The target is a surface-adhesin E family protein from Kingella.

Target sequence: MKKLSVLLCLLGLSGTGWAESLIIIGITNDGVLYGDLSSRTPNRAWFVYNYTKPQKLPFNPRKFYTQVKFYVEINCSTRQLAILTSISYSRSGRVIDNQTPQYPQLSYVTPGTWGEDMYQFVCHSYPQ

Starting nanobody, numbered sequentially along the chain: EVQLVESGGGLVQAGGSLRLSCVASGIDNFGIYSAWYRQPPGNERDWVATISPDRTGYADSVKGRFTVSRDNAKNTLYLQMNSLEPEDTATYYCWDWFHQIWGQGTLVTVSS

Predicted complex (target, then binder):
Amino acid sequence: MKKLSVLLCLLGLSGTGWAESLIIIGITNDGVLYGDLSSRTPNRAWFVYNYTKPQKLPFNPRKFYTQVKFYVEINCSTRQLAILTSISYSRSGRVIDNQTPQYPQLSYVTPGTWGEDMYQFVCHSYPQ
Amino acid sequence: EVQLVESGGGLVQAGGSLRLSCVASGIDNFGIYSAWYRQPPGNERDWVATISPDRTGYADSVKGRFTVSRDNAKNTLYLQMNSLEPEDTATYYCWDWFHQIWGQGTLVTVSS
Repeated sequence: MKKLSVLLCLLGLSGTGWAESLIIIGITNDGVLYGDLSSRTPNRAWFVYNYTKPQKLPFNPRKFYTQVKFYVEINCSTRQLAILTSISYSRSGRVIDNQTPQYPQLSYVTPGTWGEDMYQFVCHSYPQ
Repeated sequence: EVQLVESGGGLVQAGGSLRLSCVASGIDNFGIYSAWYRQPPGNERDWVATISPDRTGYADSVKGRFTVSRDNAKNTLYLQMNSLEPEDTATYYCWDWFHQIWGQGTLVTVSS
């Protein structure tokens, strides 16, 4: 019975708090964009982008990533966003790069881009 | 609309220098990664240089000769190219990672 209890704890721990609240918010020719419902605030959320093909790492084209997670702040009234953190993952799920700028840069949300999908996820889910 | 516009290309003698510029419009500044790529005639687009807030990186073929920089006040990405060789002949493109957009390109021709 102790072994069964340990197994249930491990399964429960494995099944909690990871990525259970990701929803698809955009589909493109090269991947799928997800929003994380559990992290969403009135002006921030985590996002995940899964590429269909491996991408060359921006600073080392001999290394490849298949997923990026990024934390975004959005100003819903001005339609601006800033990437606070980005984390690139290999196919095996290892972190192979990350960036947390000291001075995150603002960008205007552009229709037909990731920015529009992120804006809608954060701003239109609450604006009532 | 977000657009990237390269300029500063042209014909230059081997051993010469050029400075390319890439002006972003429709955004206040570049995202985390900005990069230069180049496409030699009849070949695929190759990575040249990348800049982020904390780092720069270069392809081995240009390391020590090319310098990438960014002027946030002018919303402009630069590529300083020194000691140019005929093998550097290509259309040079700037790229913004976050918006996933490319410029139209500027042609650099290096003559012997």

All structures and binding outcomes here come from computational prediction, and none has been measured in an assay.

## Variant 1: F98V

F98V, in the binder's CDR3, is predicted to be damaging. The original phenylalanine rests against the target's L81, I83 and M118, a hydrophobic patch where strand meets helix. With valine the complex cannot be modelled reliably, so its contacts are unknown. The shorter side chain may be unable to span the patch. The starting design remains the reference for comparison.

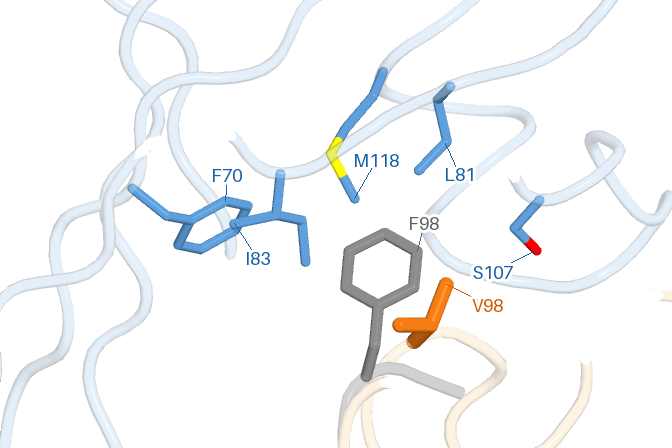
F98V near target L81, I83 and M118, with the old side chain in gray, the new one in orange and target residues in blue. Each close-up shows one of several predicted models, with close polar atoms joined by dashes; the text counts only contacts that most of the models share.

## Variant 2: I32F

With I32F in CDR1, the modelled interaction gets much stronger. Isoleucine touches only target I83, whereas phenylalanine also reaches S86, Q99 and P101. The broad ring probably covers surface that was left exposed. Nearby, the backbone of binder F30 gains a hydrogen bond to target Q105, while binder N29 and Y33 each lose one. This variant becomes the reference.

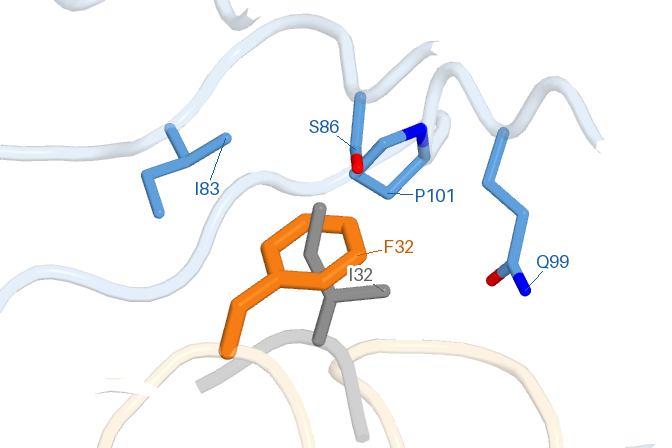
I32F beside target I83, S86, Q99 and P101.

## Variant 3: D28H

The CDR1 mutation D28H is predicted to be tolerated, with no clear gain. Histidine lies against target Y108 as aspartate does, and the backbone of binder G31 picks up a hydrogen bond to target Q105. The negative charge at position 28 appears dispensable. The reference keeps D28.

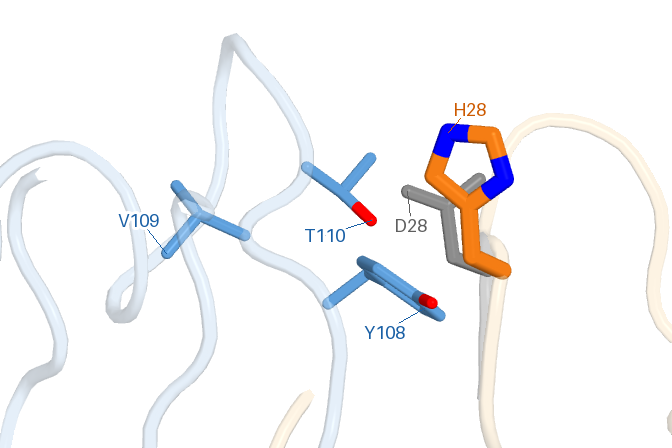
D28H with target Y108, V109 and T110.

## Variant 4: G57K

G57K, in CDR2, underperforms badly in silico. The glycine only grazes target F59, and the lysine variant gives no trustworthy model of the complex. A long, charged side chain may be hard to accommodate beside that aromatic ring, or the loop may depend on glycine's backbone freedom. G57 stays.

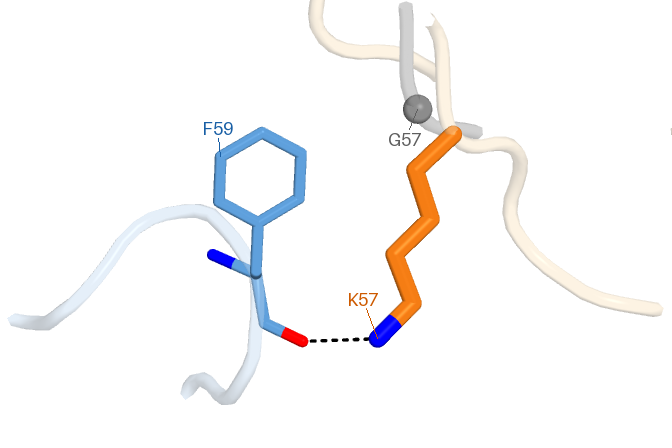
G57K next to target F59.

## Variant 5: T50W

The modelled interaction gets much weaker with T50W in CDR2. Threonine sits against target P58 and F59 and forms a hydrogen bond to the P58 backbone. The placement of the tryptophan variant is too uncertain to read, but so large a ring probably cannot reproduce this close polar fit. The mutation is dropped.

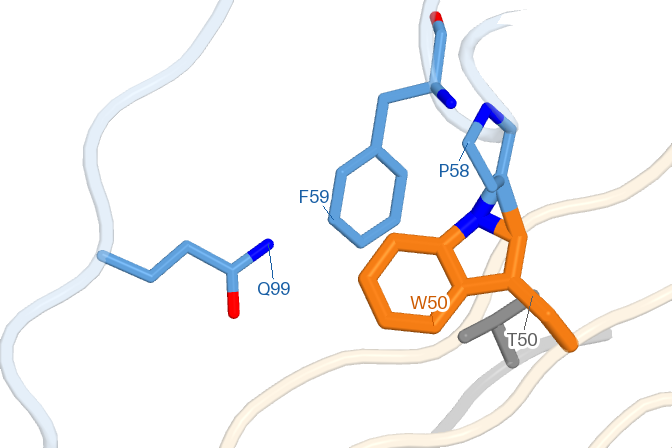
T50W near target P58, F59 and Q99.

## Variant 6: F98I

F98I, in CDR3, is predicted to be severely damaging. In the current reference, the phenylalanine bridges target I83 and the helix residues W114, G115 and M118. Isoleucine retains only I83, and binder W97 loses its hydrogen bond to target Y65. As with valine, hydrophobicity alone seems insufficient without the ring's reach. F98 is retained.

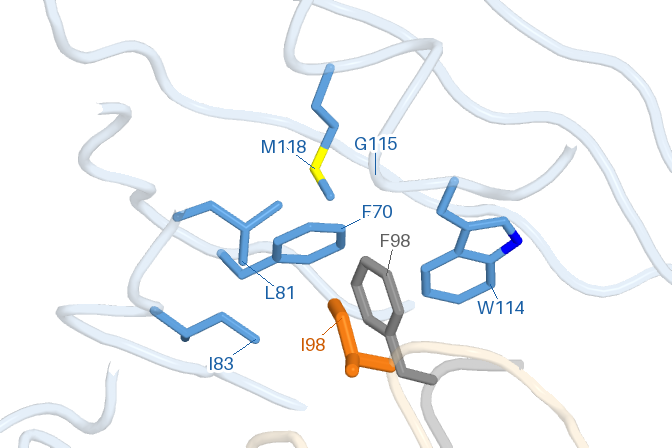
F98I among target L81, I83, W114, G115 and M118.

## Variant 7: G57S

In CDR2, G57S underperforms the reference by a wide margin in silico. Serine makes fuller contact with target F59 than glycine does, and binder Y33 gains hydrogen bonds to target D97 and Q99. However, the binder's framework residue W47 loses contact with F59. Together with the lysine result, this suggests that even a small side chain here disturbs the fit around F59. Glycine is kept.

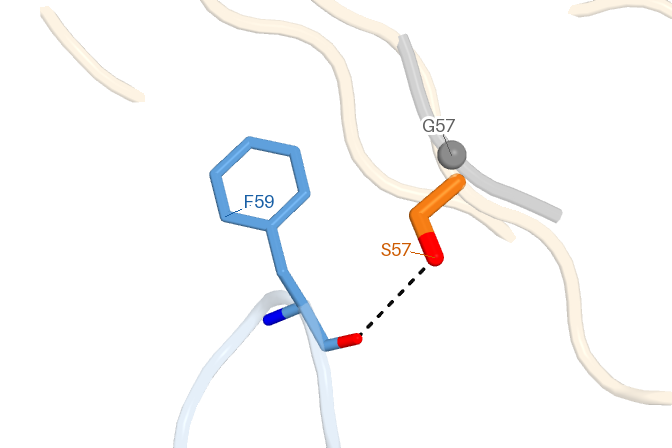
G57S beside target F59.

## Variant 8: D54I

D54I, also in CDR2, makes the modelled interaction far weaker. Aspartate touches target P101 and forms a hydrogen bond to the backbone of Q102. Isoleucine contacts Q99 and P101, but its side chain cannot form that bond. Binder P53, R70 and N72 also lose their contacts with target Q105. New contacts from CDR1 apparently do not make up for these losses, and D54 stays.

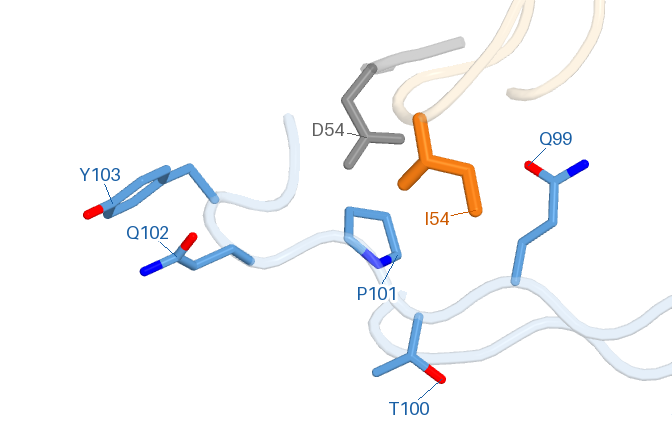
D54I along target residues Q99 to Y103.

## Variant 9: F32L

The CDR1 mutation F32L is predicted to be damaging. Phenylalanine spans target I83, S86, Q99 and P101, while leucine reaches only Q99. Binder P53 also loses contact with target Q105. Leucine is hydrophobic too, so the difference probably lies in the size and flatness of the ring. The reference is unchanged.

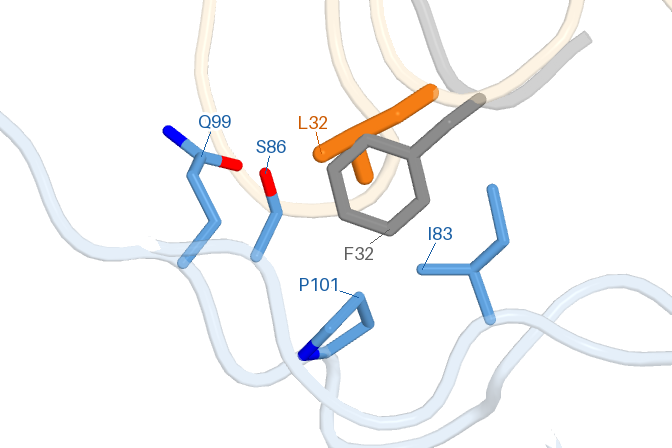
F32L with target I83, S86, Q99 and P101.

## Variant 10: T50F

T50F, in CDR2, falls far short of the reference in silico. Phenylalanine still touches target F59, but threonine's contact with P58 and its hydrogen bond to that residue's backbone are gone. Binder Y33 also leaves target P58, and binder W47 leaves P61. The ring seems to displace its neighbours along this target loop, and it is not adopted.

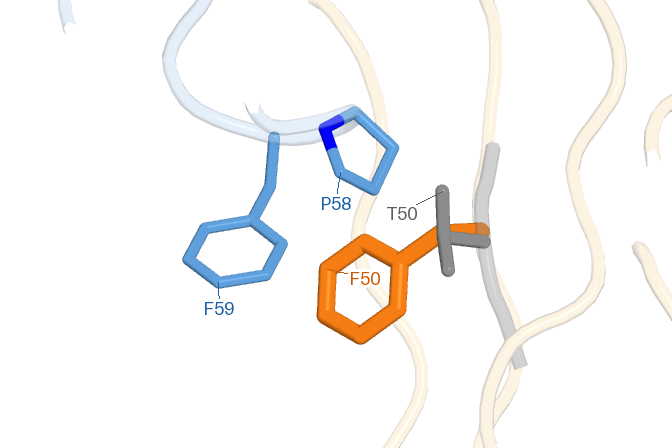
T50F next to target P58 and F59.

## Variant 11: F32R

With F32R in CDR1, the modelled interaction weakens sharply. No dependable arrangement of the complex emerges, so arginine's contacts cannot be described. Phenylalanine occupies an uncharged site formed by target I83, S86, Q99 and P101, where a positive charge would probably be costly to bury. F32 remains.

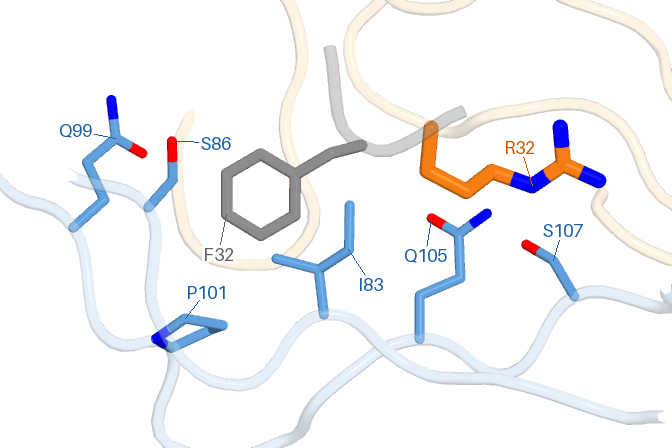
F32R laid onto the reference's pose, near target I83, S86, Q99 and P101.

## Variant 12: T50H

T50H, in CDR2, is predicted to be highly damaging. The model cannot place this variant on the target with confidence. Histidine can form hydrogen bonds, but its ring is much larger than threonine's side chain. Polarity alone therefore seems unable to preserve the fit against target P58 and F59, and threonine stays.

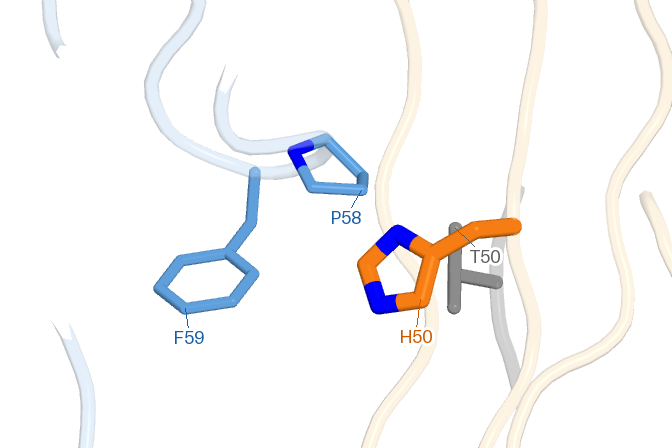
T50H beside target P58 and F59.

## Variant 13: G31T

The CDR1 mutation G31T outperforms the reference in silico. Glycine only brushes target Q105, whereas threonine settles against target S107 and forms a hydrogen bond with it. A short hydroxyl-bearing side chain plausibly suits this polar loop, adding a partner for the serine without disrupting the neighbours. The new reference carries I32F and G31T.

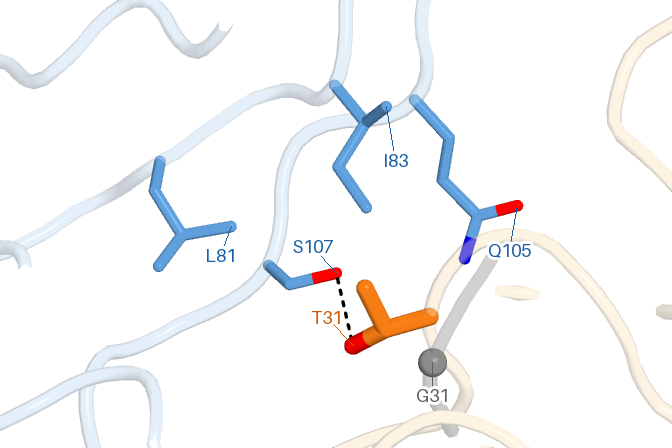
G31T near target Q105 and S107.

## Variant 14: T50Y

T50Y, in CDR2, leaves the modelled interaction much weaker. Tyrosine touches target F59 but loses threonine's contact and hydrogen bond with P58. Binder W47 loses target P61, and binder S52 loses F59. Tyrosine's hydroxyl lies at the far end of a ring, so it is presumably misplaced for the original bond. Every ring tried here points to limited room, and T50 is kept.

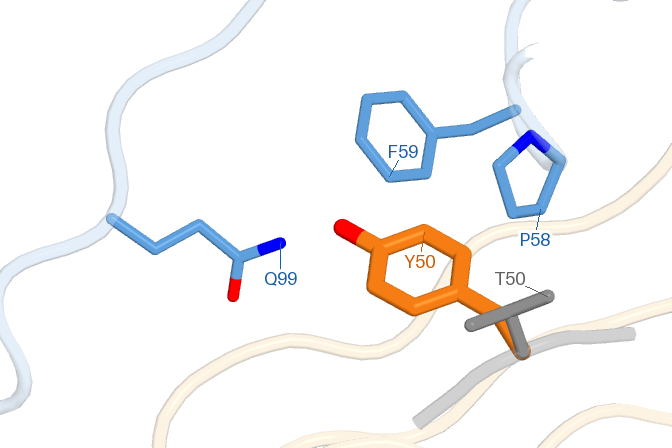
T50Y with target P58, F59 and Q99.

## Variant 15: Q100K

Q100K, in CDR3, is predicted to be advantageous. Glutamine makes only glancing contact with target D30, Y51 and Q55. Lysine forms a salt bridge with target D30 and a hydrogen bond to Y49, and it lies against W114. The backbone of binder F98 also gains a hydrogen bond to target W114. Lysine likely suits the site because its hydrocarbon stem can rest on aromatic rings while its charged tip reaches the aspartate. Q100K joins the reference.

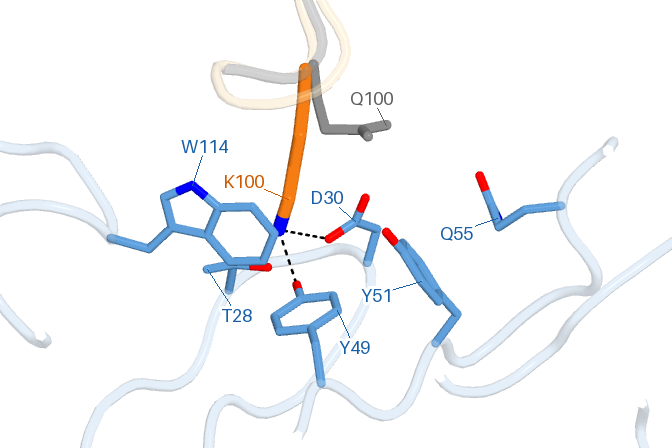
Q100K among target D30, Y49, Y51, Q55 and W114.

## Variant 16: F32I

Restoring the starting CDR1 residue with F32I underperforms in silico. Isoleucine contacts target I83, Q99 and P101 but misses S86, which phenylalanine reaches. Hydrogen bonds from the binder F30 backbone to target Q105, and from binder T31 to target S107, also disappear. The ring may help to position the adjoining loop as well as filling its own site. The reference keeps F32.

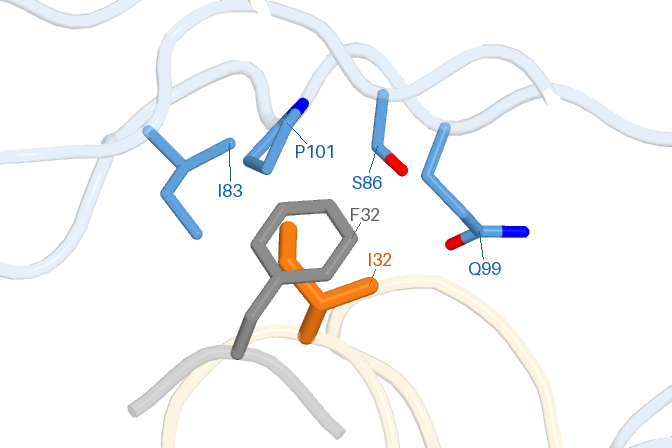
F32I beside target I83, S86, Q99 and P101.

## Variant 17: W97Y

A large weakening of the modelled interaction follows W97Y in CDR3. Tryptophan lies against target V68 and I83 and forms a hydrogen bond to Y65. Tyrosine loses these contacts and touches target P58 instead, and the bond between the binder F98 backbone and target W114 is also lost. The site seems to need the indole's particular combination of a broad face and a ring NH. W97 stays.

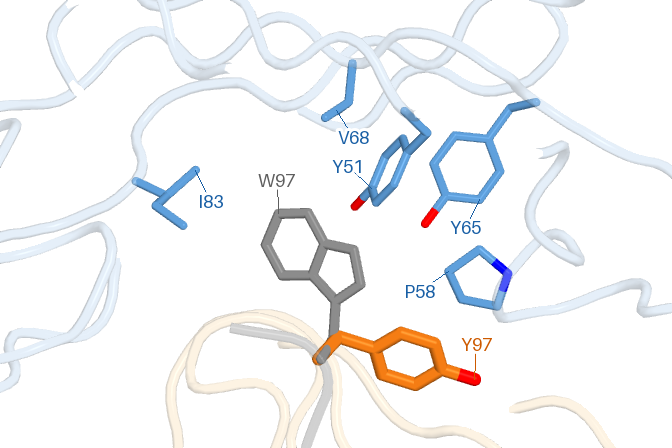
W97Y near target P58, Y65, V68 and I83.

## Variant 18: D28S

D28S, in CDR1, performs about as well as the reference in silico. Serine exchanges aspartate's contact with target Y108 for a hydrogen bond to T110. Binder V2 also gains contact with T110, while binder W47 loses its hydrogen bond to the target P58 backbone. The changes appear to balance, and the mutation is not carried forward.

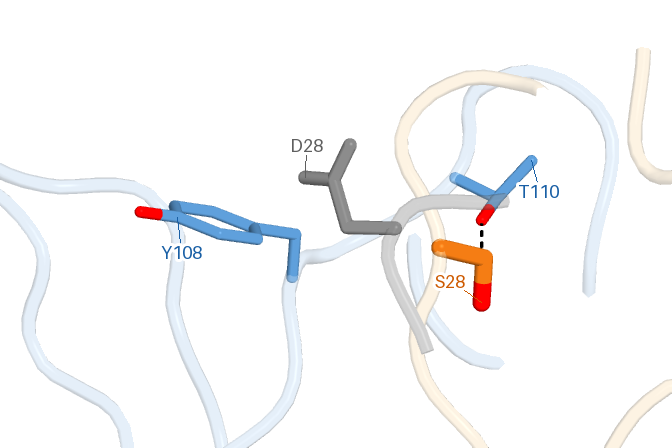
D28S with target Y108 and T110.

## Variant 19: D28G

The CDR1 mutation D28G is predicted to be tolerated, again without a clear gain. Glycine gives up the contact with target Y108 and only skims T110. Binder N29 shifts its hydrogen bond from the backbone of target L106 to that of Y108. Since histidine, serine and glycine all perform much like aspartate, this side chain probably contributes little. D28 is left in place.

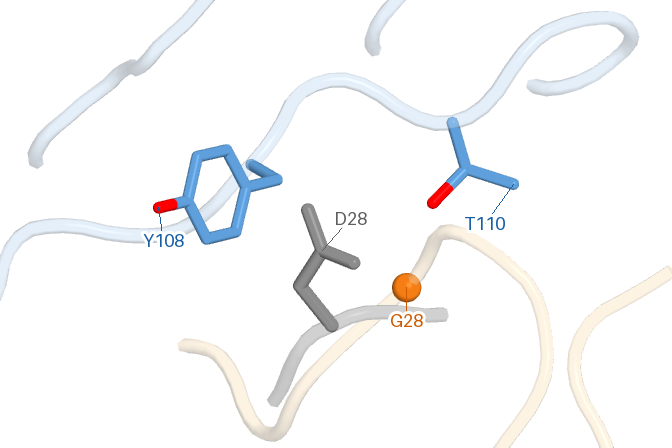
D28G beside target Y108 and T110.

## What the predictions favor

The best design overall is variant 15, which carries G31T, I32F and Q100K. It far outperforms the starting nanobody in silico, and its interface is modelled with confidence.

Final sequence: EVQLVESGGGLVQAGGSLRLSCVASGIDNFTFYSAWYRQPPGNERDWVATISPDRTGYADSVKGRFTVSRDNAKNTLYLQMNSLEPEDTATYYCWDWFHKIWGQGTLVTVSS

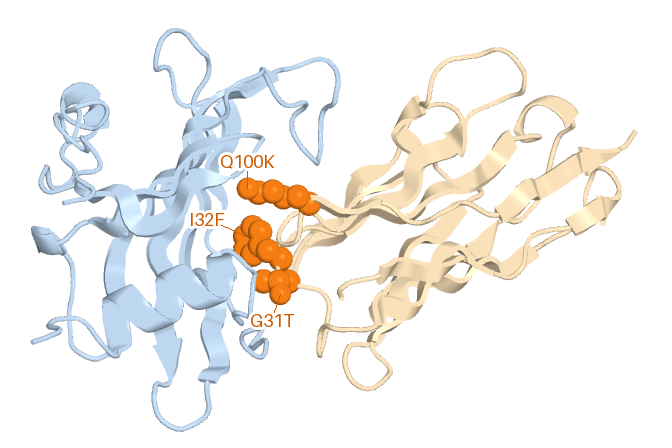
The final complex, with the target in pale blue, the binder in pale orange and the side chains that differ from the start as orange spheres.

The predictions favor large aromatic side chains around target I83. Binder F32 covers the surface toward S86 and P101, W97 reaches V68 and Y65, and F98 bridges to the helix at W114, G115 and M118. Smaller hydrophobic residues at 32 and 98, arginine at 32 and tyrosine at 97 all weaken the modelled interaction.

Around this core, the model favors polar side chains matched to particular partners. Binder T31 pairs with target S107, binder D54 with the target Q102 backbone, and binder K100 with target D30 and Y49. Binder Y33, W47, S52 and R55 also contact the target around F59 and Q99, but their importance is untested. Binder position 28 accepts every replacement tried and gains from none.

Beside the target's P58 and F59, the predictions favor small residues: threonine at binder position 50, bonded to the P58 backbone, and glycine at 57. They argue against rings at 50, against even a side chain as small as serine at 57, and against trading the hydrogen bond at 54 for hydrophobic contact.